# Changing a nanobody against a Bacillota exonuclease domain-containing protein

Target sequence: MVKIFMDLEMNPISKNFNIDRNLCRNEVIQIGAVALDDNSSFIGEYEQMVKPQFSIAVASKVFHLTGITSDMVRNGLSFEKAMNDFSNWCDRISGNNPYEIYAWSDNDLIQLQQEMLIKELTYFFDMQFMNVWTDFQYIFCNLLGINAVLSLDKAVQALDMNFTGSQHSALSDAMNTAKLYLMVQNKEAFDKVMQPIKEMMEPSEPIGTQLGSVFNLEMFDFNDN

Starting nanobody: QVQLQESGGGLVQAGGSLRLSCAASGNISIYAVFGWYRQAPGKERELVAGIGFLGRAYYADSVKGRFTISRDNAKNTVYLQMNSLKPEDTAVYYCAVRNIPLGPGLTFYRYWGQGTQVTVSS

The target is an exonuclease domain-containing protein from Bacillota, possibly one domain of it. The site is mostly helical, centred on target Q113 to D126, with loop residues D20 and L23 alongside. Numbering is sequential along each chain, without an antibody scheme.

At the start, nanobody Y31, F53 and I100 surround target L117, while nanobody R98 and F108 rest against target F125. Target D126 receives hydrogen bonds from nanobody Y37 and Y58 and salt bridges from R98 and R110. Nanobody L54 and R56 meet target E120.

All structures and effects on binding here are predictions, not measurements, and may be mistaken. Each mutant is made from, and compared with, the baseline: the best design so far.

## 1. L54R

Q: What happens when L54R replaces a CDR2 leucine with arginine?

A: The mutant ranks better and becomes the baseline. Arginine lies against target E120, as leucine does, and the nanobody shifts its pose. A positive side chain plausibly suits this acidic neighbour better than a hydrocarbon does, though the shift may also contribute.

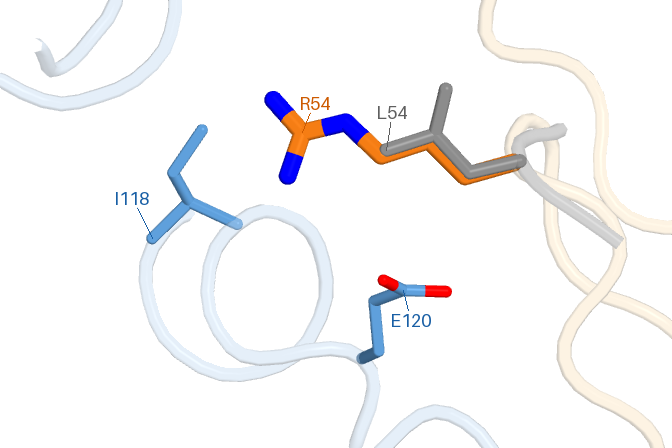
L54R near target I118 and E120, with the old binder laid onto the new pose, the old side chain gray, the new one orange and target residues blue. Throughout, dashed lines are the polar contacts of just the one model drawn; the discussion ignores those that don't recur across predictions.

## 2. F108Y

Q: F108Y adds a hydroxyl to a CDR3 ring. How does it fare?

A: It ranks far worse, so F108 stays. The phenylalanine sits against target Q113 and F125, whereas the mutant cannot be placed reliably on the target. The hydroxyl may be costly to bury there, but there are no dependable new contacts to check this against.

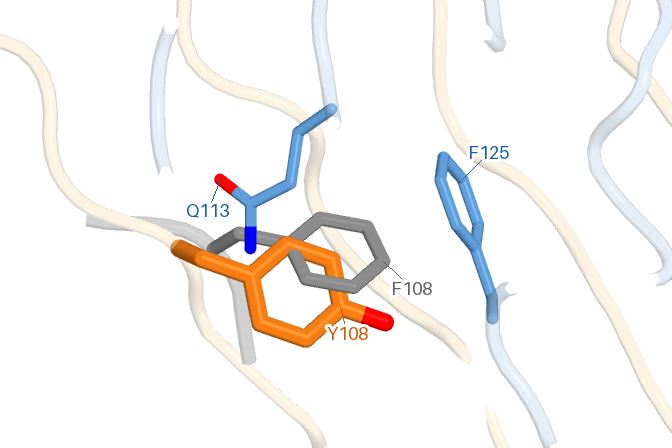
F108Y beside target Q113 and F125.

## 3. R54Y

Q: How does tyrosine compare with arginine in the CDR2 change R54Y?

A: Tyrosine is far inferior by the score, and R54 is kept. Arginine contacts target E120, but with tyrosine no trustworthy pose emerges. Lost charge is unlikely to be the whole explanation, since neutral leucine supports a pose here. The broad, rigid ring may also fit poorly.

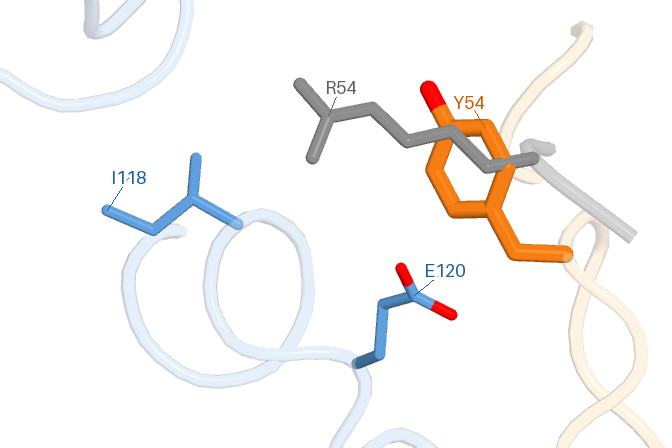
R54Y with target I118 and E120.

## 4. F53Y

Q: What does an added hydroxyl do in CDR2, with F53Y?

A: This change ranks better and joins the baseline. The ring keeps its contact with target L117 and now also reaches target L23 as the pose adjusts. No new hydrogen bond appears for Y53, so the gain probably reflects broader packing across the helix and loop.

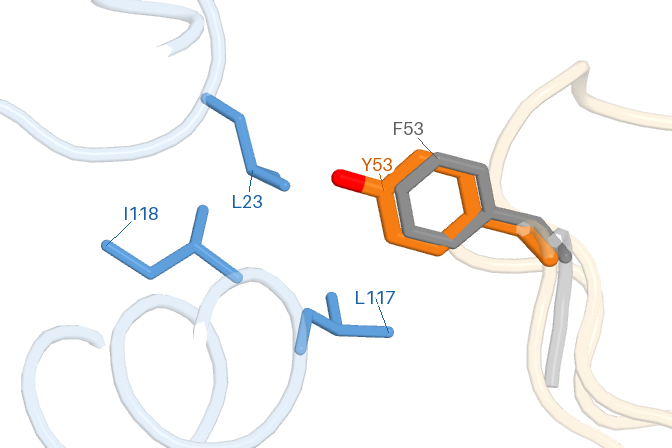
F53Y among target L23, L117 and I118.

## 5. Y58E

Q: Y58E exchanges a CDR2 tyrosine for glutamate. What is the result?

A: The mutant ranks far worse and is dropped. Y58 lies across target T122 and Y123, and without it the model finds no convincing arrangement. Glutamate removes the aromatic surface and brings negative charge near target E120 and D126, either of which could be responsible.

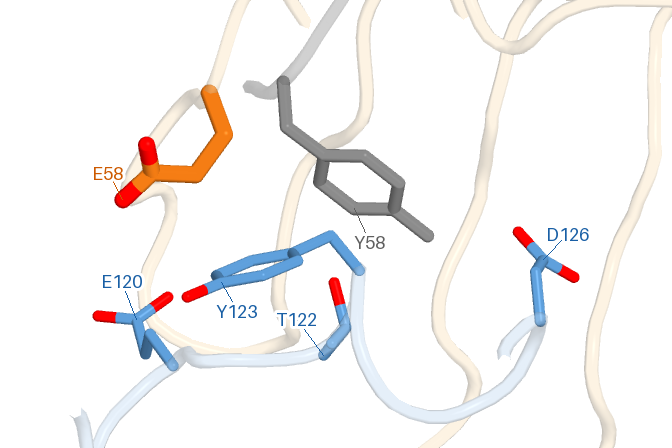
Y58E with target E120, T122, Y123 and D126.

## 6. R110K

Q: R110K swaps one positive residue for another in CDR3. Where does it rank?

A: It ranks worse, leaving the baseline unchanged. Arginine forms a salt bridge with target D126, while lysine only grazes that residue. The longer reach and broad guanidinium group of arginine seem to matter beyond charge alone.

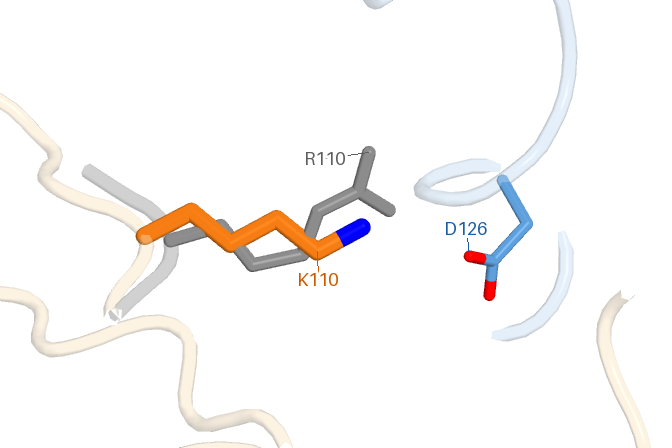
R110K near target D126, with the old binder laid onto the new pose.

## 7. I100L

Q: What follows when I100L moves the branch point of a CDR3 side chain?

A: The two designs rank about the same, and I100 is retained. Both side chains rest on target L117. This contact appears to accept either shape of a similarly sized hydrophobic residue.

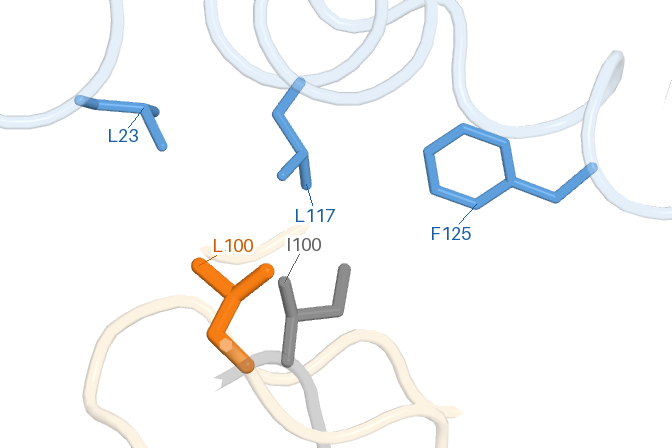
I100L among target L23, L117 and F125.

## 8. R98Y

Q: How does the design respond to R98Y, an arginine-to-tyrosine change in CDR3?

A: It is inferior by the score, so R98 remains. Tyrosine preserves both the packing against target F125 and the hydrogen bond to its backbone. Being neutral, it cannot keep the salt bridge to target D126, which is the likely cost.

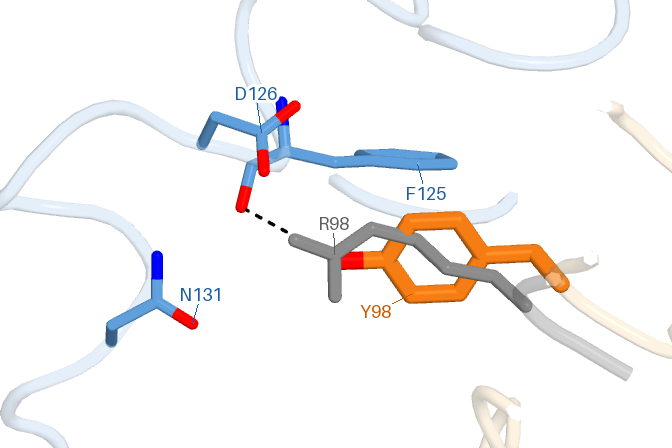
R98Y beside target F125, D126 and N131.

## 9. V33E

Q: V33E puts glutamate in place of a CDR1 valine. What happens?

A: The mutant ranks far worse, and valine is kept. V33 nestles against target T122 and F125, while the glutamate version has no reliable placement. A larger, charged group probably pays heavily for shedding water in this fairly nonpolar spot.

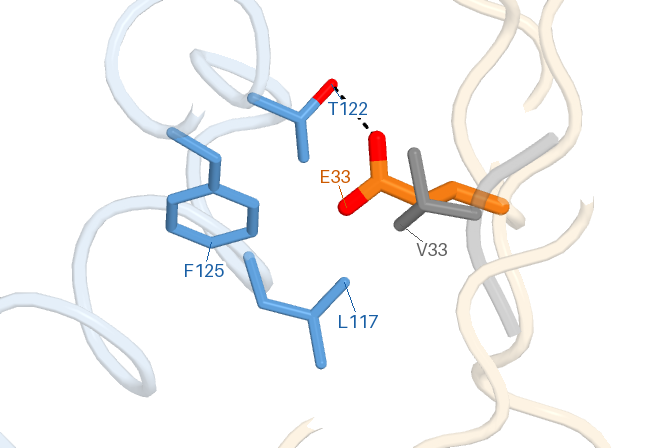
V33E with target L117, T122 and F125.

## 10. R56K

Q: How does lysine compare with arginine in CDR2, with R56K?

A: Lysine is superior by the score, and K56 is carried forward. Both residues lie against target E120 and both are positive, which suits an acidic partner. The contacts do not explain the improvement.

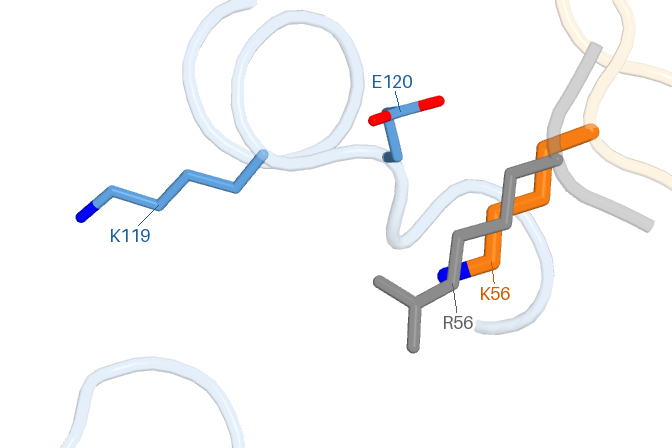
R56K near target K119 and E120.

## 11. P104V

Q: What is the effect of P104V, which replaces a CDR3 proline with valine?

A: The ranking is essentially level, and the baseline keeps P104. Neither residue makes a lasting contact with the target. The loop apparently does not depend on proline's backbone restraint at this position.

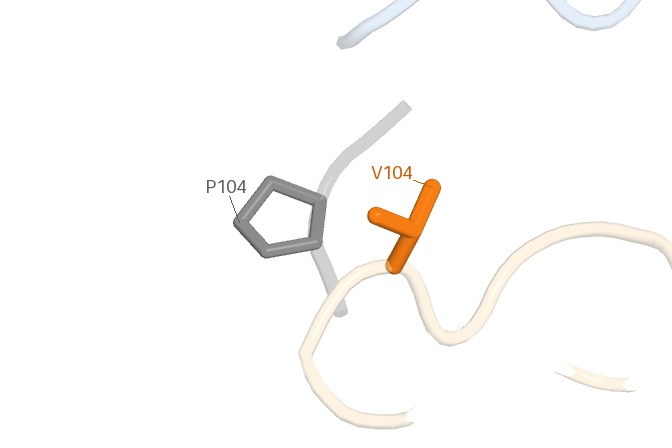
P104V, with the old binder laid onto the new pose and no target residue close enough to draw.

## 12. Y58D

Q: Y58D places a short acidic side chain in CDR2. How does it do?

A: It is far inferior by the score and is set aside. In the current baseline, Y58 packs against target T122 and Y123 and hydrogen-bonds to the T122 backbone and to D126. Aspartate keeps only the Y123 contact.

Elsewhere, nanobody Y31 loses its packing with target D20, and nanobody V33 with target F125. A new backbone hydrogen bond between nanobody R54 and target E120 does not make up the difference. Both acids fare badly at position 58, so loss of the ring cannot be separated from added charge.

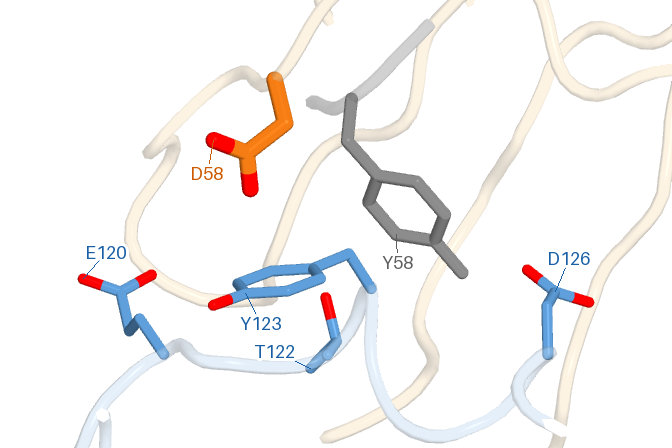
Y58D with target E120, T122, Y123 and D126.

## 13. P101F

Q: What comes of P101F, a proline-to-phenylalanine change in CDR3?

A: This mutant ranks far worse, so P101 stays. The proline has no persistent target contact, yet replacing it leaves the pose uncertain, and direct contacts offer no explanation. Proline may shape the loop that presents nanobody R98 and I100, or the bulky ring may crowd the interface.

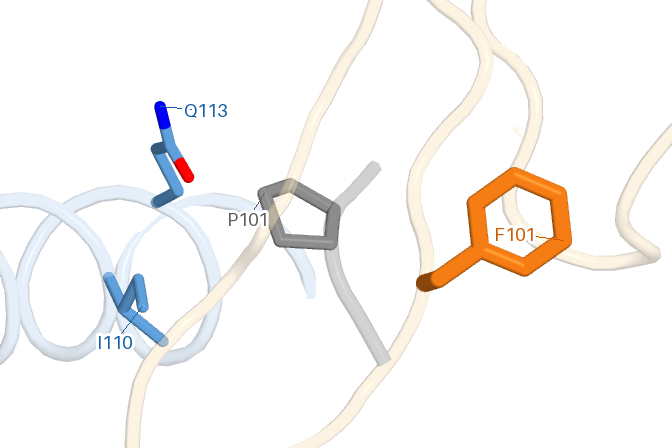
P101F near target I110 and Q113, with the mutant laid onto the earlier design's pose.

## 14. R98K

Q: R98K introduces lysine into CDR3. How does it compare with the baseline?

A: It ranks worse and is not adopted. Lysine keeps the salt bridge to target D126, along with the packing and backbone hydrogen bond at target F125. It lacks the hydrogen bond that R98 now makes to target N131, and nanobody F108 loses its packing with target F125.

Taken with R98Y, this suggests that arginine contributes both charge and a shape able to serve several partners at once.

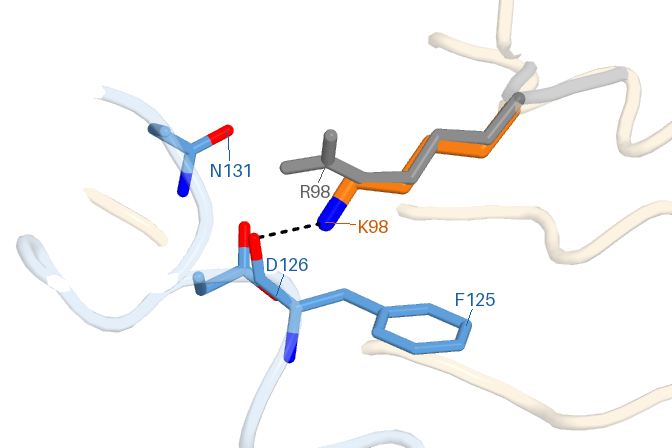
R98K beside target F125, D126 and N131.

## 15. Y53M

Q: What happens when Y53M trades a CDR2 ring for flexible methionine?

A: By the score, the mutant is far inferior, and Y53 is retained. Tyrosine presses against target L23 and L117, which methionine merely brushes. Nanobody Y31 also loses its packing with target D20. Since phenylalanine too packs against target L117, a ring seems to fill this space better than a slender chain.

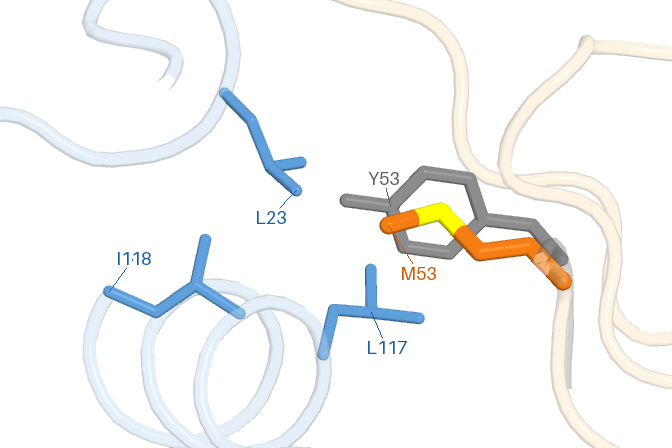
Y53M among target L23, L117 and I118.

## The resulting design and what the target wants

The best design carries L54R, F53Y and R56K. It ranks far better than the start, and its predicted interface is moderately confident.

Final nanobody: QVQLQESGGGLVQAGGSLRLSCAASGNISIYAVFGWYRQAPGKERELVAGIGYRGKAYYADSVKGRFTISRDNAKNTVYLQMNSLKPEDTAVYYCAVRNIPLGPGLTFYRYWGQGTQVTVSS

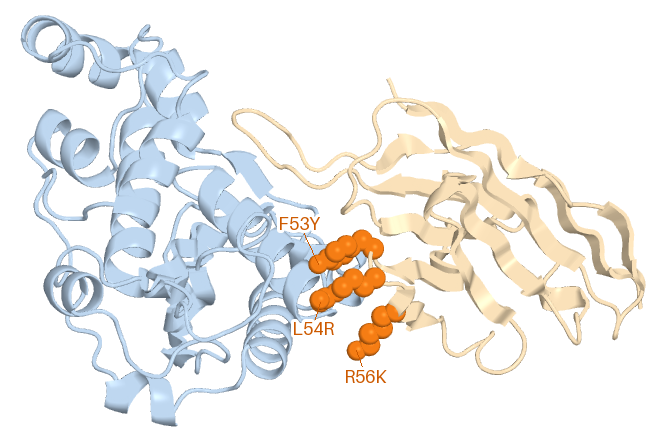
The final complex, with the target pale blue, the nanobody pale orange and the side chains changed by F53Y, L54R and R56K as orange spheres.

The predictions favor positive side chains facing the target's acids. At target D126, they prefer arginine to lysine at both nanobody positions 98 and 110, with nanobody Y37 and Y58 supplying hydrogen bonds. At target E120, they favor nanobody K56 and R54. In the final model, R54 forms a salt bridge with that glutamate and a hydrogen bond to the backbone of target I118.

Across the nonpolar surface, the predictions favor close packing. Nanobody Y53 spans target L23 and L117, while nanobody V33, I100 and F108 gather around target F125. Leucine does about as well at position 100. Nanobody Y31, Y37 and L47 also make contacts, but their alternatives are untested.

The nanobody changes that the predictions disfavor most are glutamate at 33, either acid at 58, tyrosine at 54 or 108, methionine at 53 and phenylalanine at 101. They favor keeping P101 even though it has no steady contact with the target.